Q: The starting design is an antibody Fv against ferrous iron transport protein A from Parasutterella. How does it sit?

Target: MAFQALRLTDLSADQKAIVAKVSSSDKNVIRQFRELGLQRGVSVIVLANNPGAPLLVAVGDGRIAVNRDIADLVKVVLSDK

Starting design: VH: EVQLVQSGAEVKKPGASVKVSCKASGYSVTKYYIYWVRQAPGQGLEWIGEIIYEDGKANFNEKFKSRATLTVDTSTSTAYLELSSLRSEDTAVYYCARIGTRSYWGQGTLVTVSS VL: DIQMTQSPSSLSASVGDRVTITCKASQNDDTLTAWFQQKPGKAPKGLIYSEPLYYSGVPSRFSGSGSGTDFTLTISSLQPEDFATYYCQQSSDKTVTFGQGTKVEIK

The predicted pose of the binder on its target:
Amino acid sequence: MAFQALRLTDLSADQKAIVAKVSSSDKNVIRQFRELGLQRGVSVIVLANNPGAPLLVAVGDGRIAVNRDIADLVKVVLSDK
Amino acid sequence: EVQLVQSGAEVKKPGASVKVSCKASGYSVTKYYIYWVRQAPGQGLEWIGEIIYEDGKANFNEKFKSRATLTVDTSTSTAYLELSSLRSEDTAVYYCARIGTRSYWGQGTLVTVSS
Amino acid sequence: DIQMTQSPSSLSASVGDRVTITCKASQNDDTLTAWFQQKPGKAPKGLIYSEPLYYSGVPSRFSGSGSGTDFTLTISSLQPEDFATYYCQQSSDKTVTFGQGTKVEIK
């Protein structure tokens, strides 16, 4: 995958990242991201990424399941642990 | 602290190959990419490619794909760039970097290609 | 493949000046934009890692903006340590492209 332009779906378990961009102008999709807490500048950790299943992602104190179609729209930058 | 330490300067003849090393310390390398960038004298930055330690998967600038090889050795925390069929235009400082929310660069390795 | 064009190629400025550097991408390809500073004989140093997100320790006088294909780096009040060459960078799913650089020199 490309330098700094990773998608959330590109991360493996235990990778930590910052949400850099949400690649959608659809207001319903943007609202879903906001409700999930996947806003620009937010820290995430991928807990599980198994093909055919949603990603399990830690966001703040919570854990969320993110459908792959939604996760593909989230660009992230890897961060230090 | 995080450090990237590169191998020393190299002088090569056209047609030869060069292998530059980049040893990481101060972090667990497995989940991170190492990026390779070069800079010819008086010129700008040029991306060569990137590689992740975990599975050794690499991506390349198309310009270099036929001549560049990227490898990693997790046991020594060292990444390698090999560039073959060298030309005088390949004379440059070669950098490795770990870039994410923080930017860590090696000190650079001057590779000079001359007859 | 994205081509990046920086303007100007060089500029002369005095301490305290506002400096603006522009970077234009050949395509609007849903990319991330970053900015780097480089001093002679040194490796580059990150300023902005995904506009408008900043690397740690970057002074507040540096700001980035832009959308689509046009991006800017602004230094609101130039300091002696800011005389350097600045590079924009775009990254996509497949490629990383740097601008050709903008040299900021003391007047």

A: All structures and binding outcomes here are computed predictions, not measurements. H: and L: mark the binder's heavy and light chains, each numbered sequentially; target residues have no prefix.

The heavy chain meets both ends of the target: H:Y35 and H:I99 lie against F3, H:T101 pairs backbones with L78, and H:R98 forms a salt bridge with D80. On the light chain, L:D30 and L:L32 engage K21 and K75.

Q: What does H:K31->Q + L:Y49->M do to binding?

A: H:K31 hydrogen-bonds to S12, A13 and Q15, and L:Y49 rests on V77. Predicted binding becomes weaker. Methionine still reaches V77, but glutamine keeps only the backbone bond to Q15, so the lost lysine contacts may be the cost.

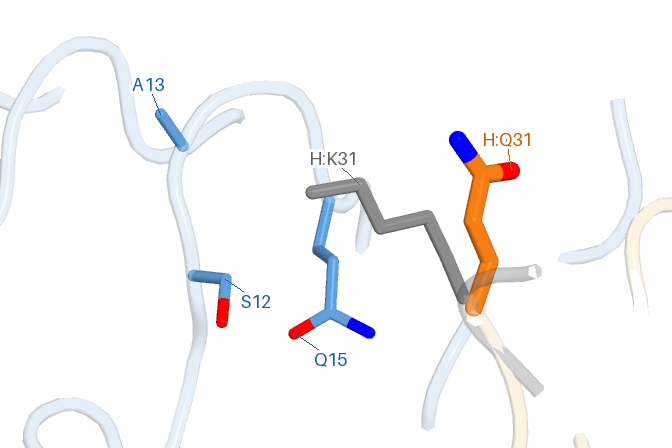
H:K31->Q, with the old side chain gray, the new one orange, and target S12, A13 and Q15 blue. Only one of the repeated predictions is pictured each time, with dashes for its possible hydrogen bonds; some don't hold up in repeat predictions, and the text doesn't count them.

Q: Could H:Y33->F + L:S92->T give a tighter hold?

A: H:Y33 touches L6, while L:S92 grazes A2 and A5. The modelled hold is looser. Phenylalanine keeps L6 and threonine adds a backbone bond to A5, so the contacts don't explain the decline.

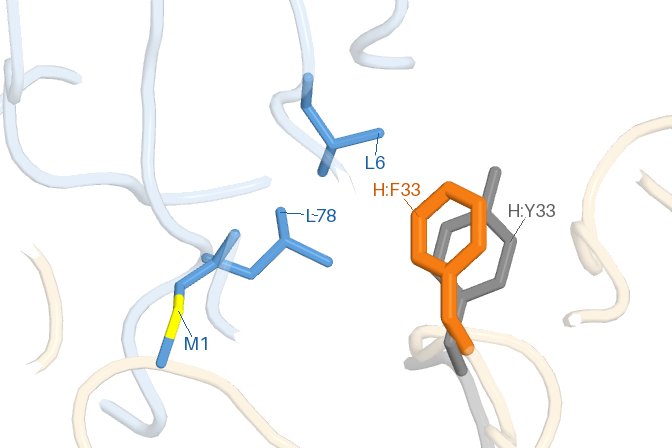
H:Y33->F with target M1, L6 and L78.

Q: Does H:T101->Y + L:S92->F + L:T95->R push affinity up or down?

A: H:T101 lies against I18, V77 and S79 and bonds to L78; the other two skim A2. Predicted affinity goes down. Tyrosine gains K81 but loses V77, and neither new light-chain residue finds a steady partner. The added bulk may fit poorly.

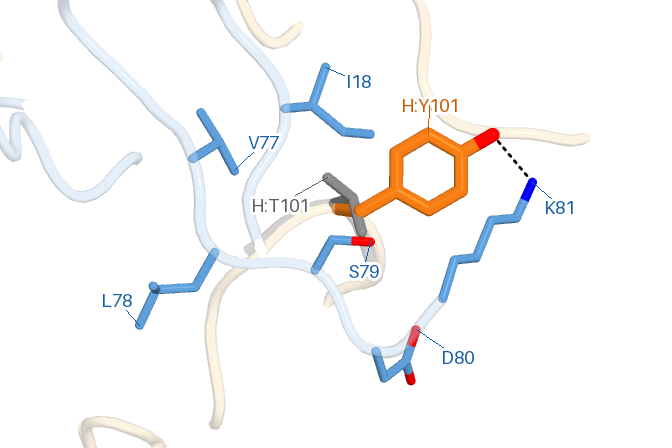
H:T101->Y with target I18 and V77 through K81.

Q: What follows from H:Y32->F + H:Y33->F + L:D93->E?

A: H:Y32 touches L78 and bonds to the S79 backbone, H:Y33 meets L6, and L:D93 pairs with K75. Computed binding is essentially unchanged. H:F32 lies along L78 to D80, H:F33 meets F3 and L78, and L:E93 trades the salt bridge for a backbone bond to A2. Gains and losses may cancel.

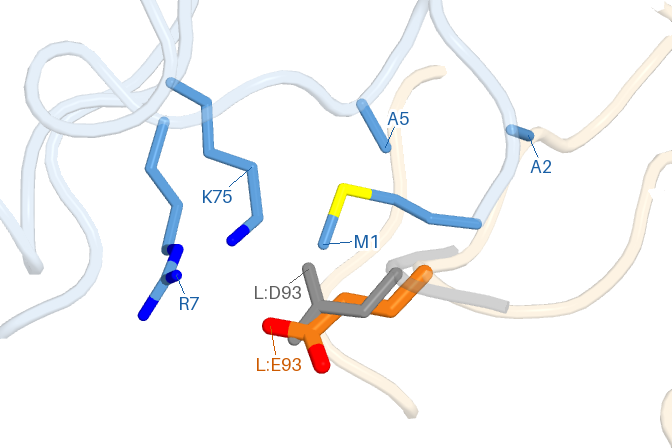
L:D93->E with target A2, R7 and K75.

Q: Could H:Y32->F + H:G100->A tighten the hold?

A: H:Y32 contacts L78 and S79, while H:G100 only brushes V77 and L78. Yes, the predicted hold is tighter, making this the current lead. Phenylalanine covers L78 to D80, and both alanine and H:Y33 settle against L78. Better nonpolar packing around that leucine probably helps, though neither swap is tested alone.

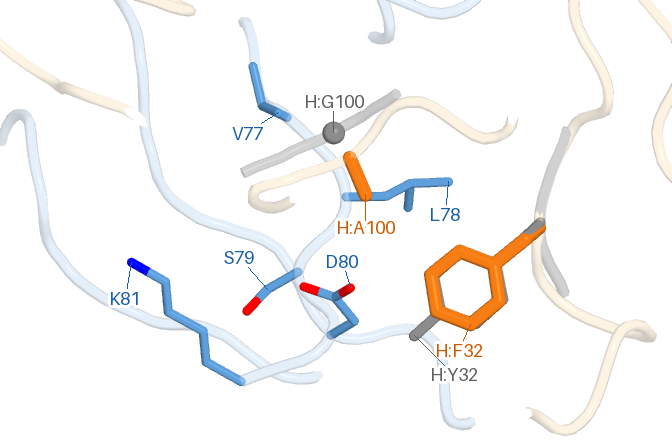
H:Y32->F + H:G100->A with target V77 through K81.

Q: Which way does H:K31->G + L:P52->D move affinity?

A: In the current lead, H:K31 engages A13 and Q15, and L:P52 hardly reaches R40. Expected affinity goes down. Aspartate forms a salt bridge with R40, but glycine retains only the backbone bond to Q15, and neighbouring H:F32 and H:Y33 lose contacts. A more flexible heavy-chain loop may outweigh the new bridge.

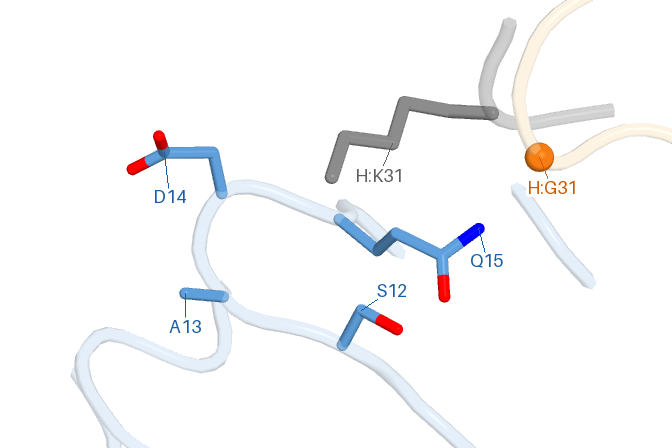
H:K31->G with target S12 through Q15.

Q: What consequence does H:E50->D + L:L32->E have?

A: H:E50 grazes F3, and L:L32 nestles among A5, A20, K21 and K75. Predicted binding becomes much weaker. H:D50 makes only glancing contacts, and L:E32 keeps just K21. Despite the nearby lysines, this spot seems to prefer a nonpolar side chain, though the heavy-chain swap may also contribute.

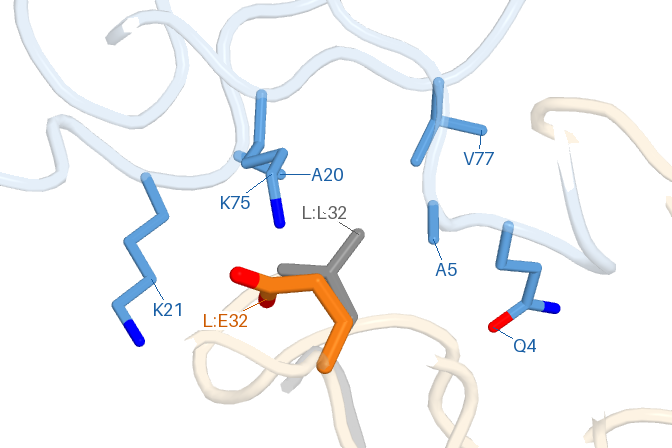
L:L32->E with target A5, A20, K21 and K75.

Q: Might L:T33->S + L:P52->D give a firmer grip?

A: L:T33 has no stable target contact, and L:P52 skims R40. No, the modelled grip stays similar, so the current lead stands. L:S33 remains unengaged, while L:D52 and L:S50 bond to R40. The cost of stripping water from the charges may offset their attraction.

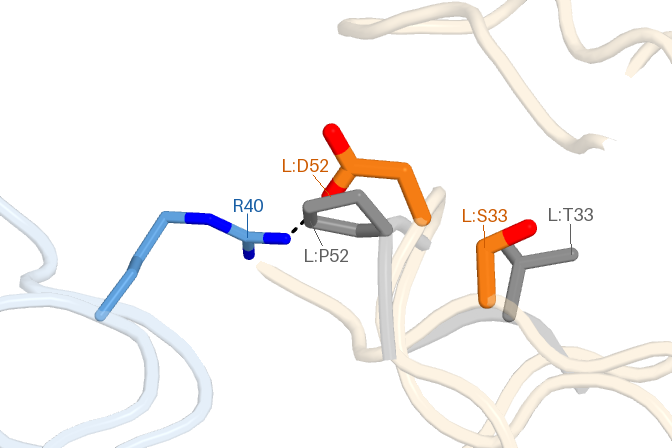
L:T33->S + L:P52->D with target R40.

Q: Does L:S92->M + L:V96->G raise or lower affinity?

A: L:S92 brushes A5, and L:V96 brushes A2. Neither direction, by the prediction, and the swaps are not kept. Methionine still only skims A5, and glycine has no lasting contact. Both positions appear peripheral in this design.

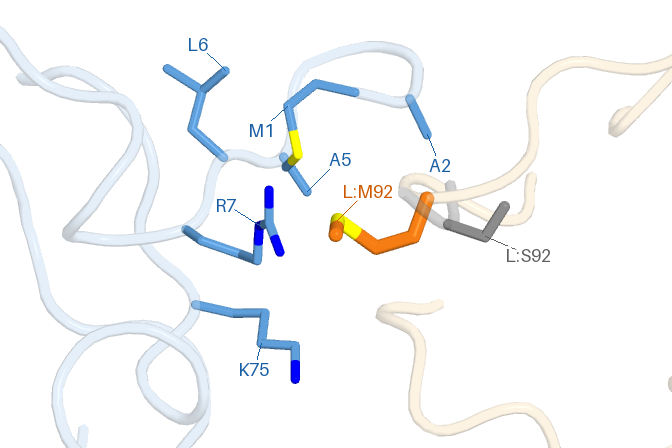
L:S92->M with target A2, A5, R7 and K75.

Q: How does H:Y35->F + H:I99->Y + L:L53->T affect binding?

A: H:Y35 and H:I99 both touch F3, and L:L53 rests on G41. Computed binding becomes much weaker. H:F35 meets F3 and Q4, and H:Y99 spreads over M1 to Q4, but L:T53 loses the target. Crowding near F3 or the lost leucine packing could be responsible; touching more residues need not mean fitting better.

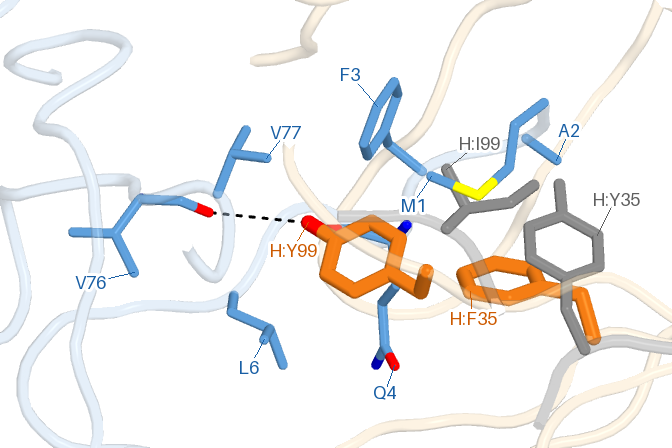
H:Y35->F + H:I99->Y with target M1 through Q4.

Q: Could L:D30->S + L:L53->V strengthen the hold?

A: L:D30 forms salt bridges with K21 and K75 and a hydrogen bond with S23; L:L53 touches G41. No, the predicted hold is far looser. Serine merely grazes K21, and valine shifts to I18. Removing the acid from between the lysines is a likely cause, though G41 is also lost again.

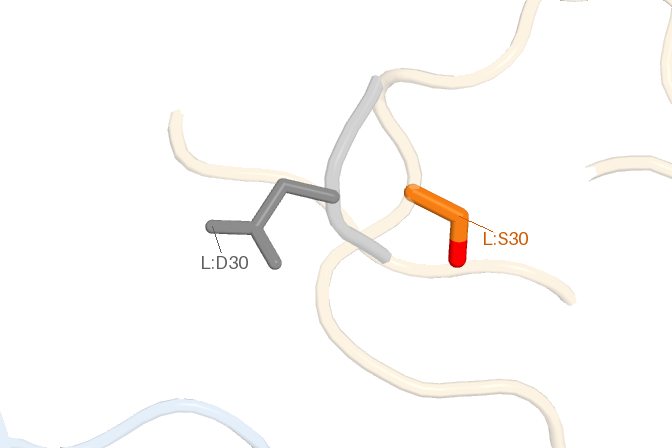
L:D30->S, with the old binder laid onto the new pose and no target residue close enough to draw.

Q: What's your view on H:R102->S + L:P52->D + L:S92->N: affinity up or down?

A: H:R102 leans on D80, while L:P52 and L:S92 lightly touch R40 and A5, respectively. Predicted affinity goes up, and this variant becomes the current lead. Serine hydrogen-bonds to D80 through backbone and side chain, aspartate pairs with R40, and asparagine stays marginal. Since the R40 bridge appears earlier without a gain, the small serine is a plausible contributor, but it isn't isolated.

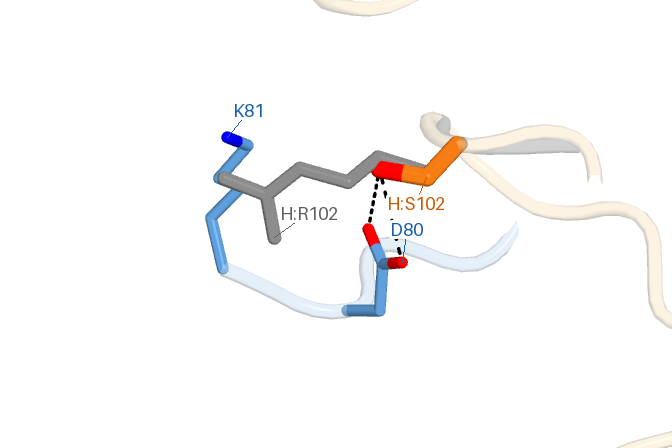
H:R102->S with target D80 and K81.

Q: What happens to binding with H:E54->R + L:Y55->F?

A: H:E54 hydrogen-bonds to S12, and L:Y55 has no steady partner in the current lead. Modelled binding becomes stronger, so both swaps carry forward. Arginine bonds to S12 and Q15, phenylalanine meets F3, and L:D30 adds a salt bridge with R7. Longer polar reach and fuller aromatic packing around F3 may both help.

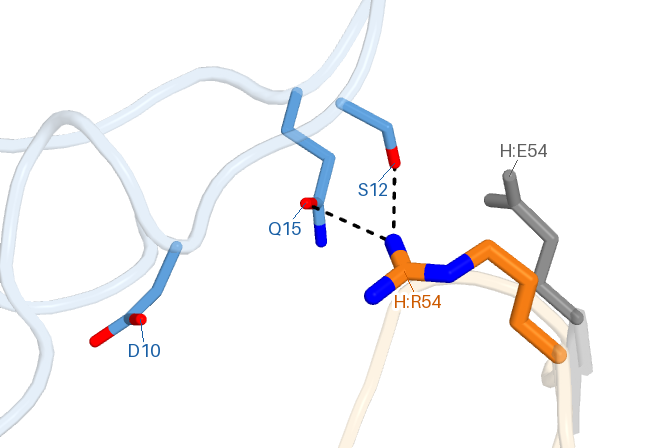
H:E54->R with target D10, S12 and Q15.

Q: Would H:K31->H + H:F32->K hold the target more tightly?

A: H:K31 lies against Q15 and bonds to it, and H:F32 covers L78 and D80. No, the expected hold is far looser. Histidine touches Q15 without the bond, and lysine scarcely reaches S79. Replacing the ring beside L78 with a charge probably sacrifices useful packing, though both swaps may matter.

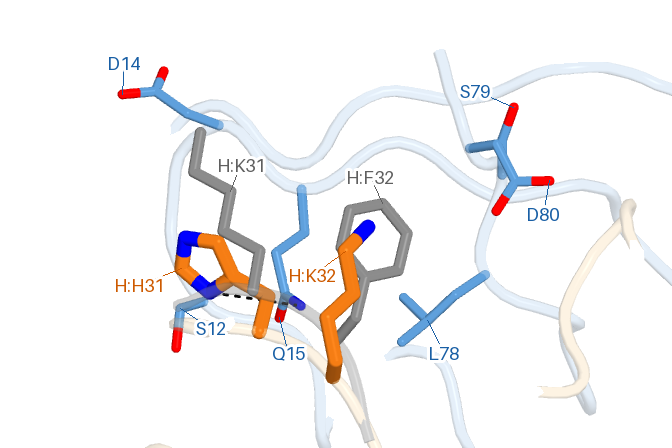
H:K31->H + H:F32->K with target Q15, L78, S79 and D80.

Q: Is affinity higher or lower with H:R98->M + L:L32->Y?

A: H:R98 pairs with D80, and L:L32 contacts Q4, K21 and K75. Computed affinity is lower. Methionine has no stable contact, while tyrosine sits on F3 and Q4 and leaves the lysines. Either the missing salt bridge or the displaced packing could account for it.

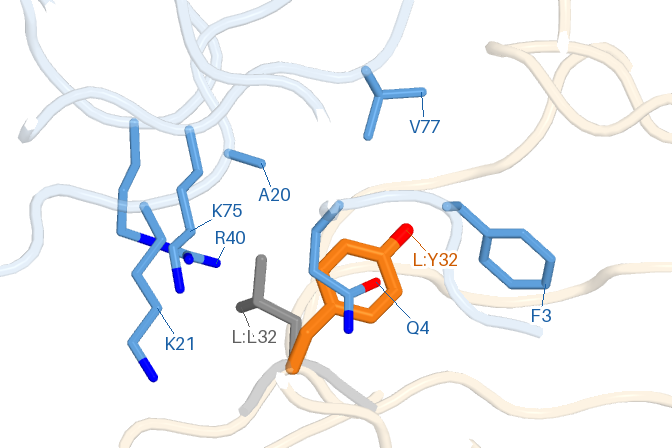
L:L32->Y with target F3, Q4, K21 and K75.

Q: What effect does H:E50->Y + H:I52->L + L:S91->Q have?

A: H:E50 touches M1 and bonds to the A2 backbone, H:I52 has no steady contact, and L:S91 grazes Q4. Predicted binding becomes much weaker. Tyrosine bonds to the M1 and A2 backbones, glutamine meets A2 to Q4, and leucine stays unengaged. Meanwhile, L:D30 and L:D93 lose their bridges to R7, suggesting that the larger side chains disturb how the target's N-terminal segment sits.

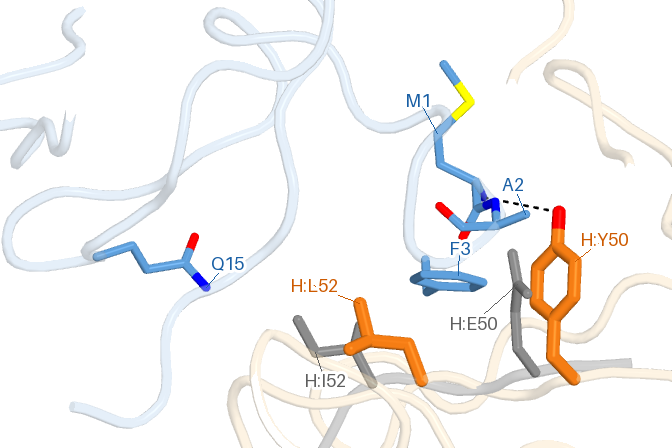
H:E50->Y + H:I52->L with target M1, A2, F3 and Q15.

Q: Which design comes out best overall?

A: The one carrying H:Y32->F + H:E54->R + H:G100->A + H:R102->S + L:P52->D + L:Y55->F + L:S92->N. It is predicted to bind far better than the start, with a confidently modelled interface.

Final design: VH: EVQLVQSGAEVKKPGASVKVSCKASGYSVTKFYIYWVRQAPGQGLEWIGEIIYRDGKANFNEKFKSRATLTVDTSTSTAYLELSSLRSEDTAVYYCARIATSSYWGQGTLVTVSS VL: DIQMTQSPSSLSASVGDRVTITCKASQNDDTLTAWFQQKPGKAPKGLIYSEDLYFSGVPSRFSGSGSGTDFTLTISSLQPEDFATYYCQQSNDKTVTFGQGTKVEIK

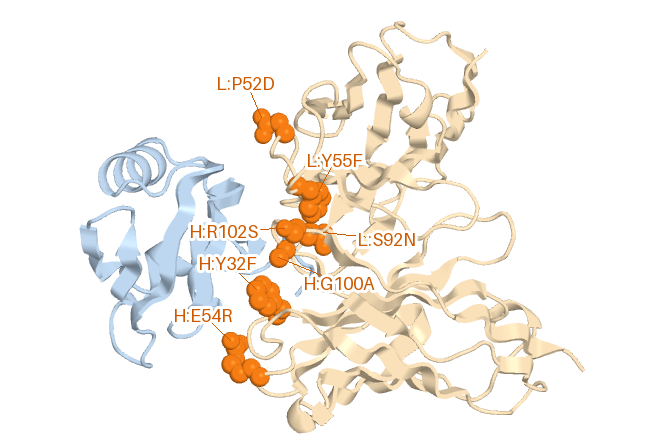
The whole final complex, with the target pale blue, the binder pale orange and the changed side chains as orange spheres.

Q: So what does this target want from a binder?

A: The swaps come in groups, so individual preferences are inferences. Along L78 to D80, the predictions favor an aromatic ring at H:32, small side chains in H:A100, H:T101 and H:S102, and the positive charge of H:R98. Around F3, they favor a largely nonpolar surround of H:Y35, H:I99, L:Y49 and L:F55, with H:E50 bonding to the adjacent backbone.

For R7, K21 and K75, they favor acids, especially L:D30, supported by L:D93 and the nonpolar L:L32. Near S12 and Q15, they favor the long, basic H:K31 and H:R54. L:D52 suits R40, but that bridge shows no clear benefit by itself.

Predicted binding falls in every variant that replaces H:K31, H:E50, H:R98, L:D30, L:L32 or L:L53, puts a charge at H:32, or adds bulk at H:99, H:101 or L:91, so those are the changes to avoid.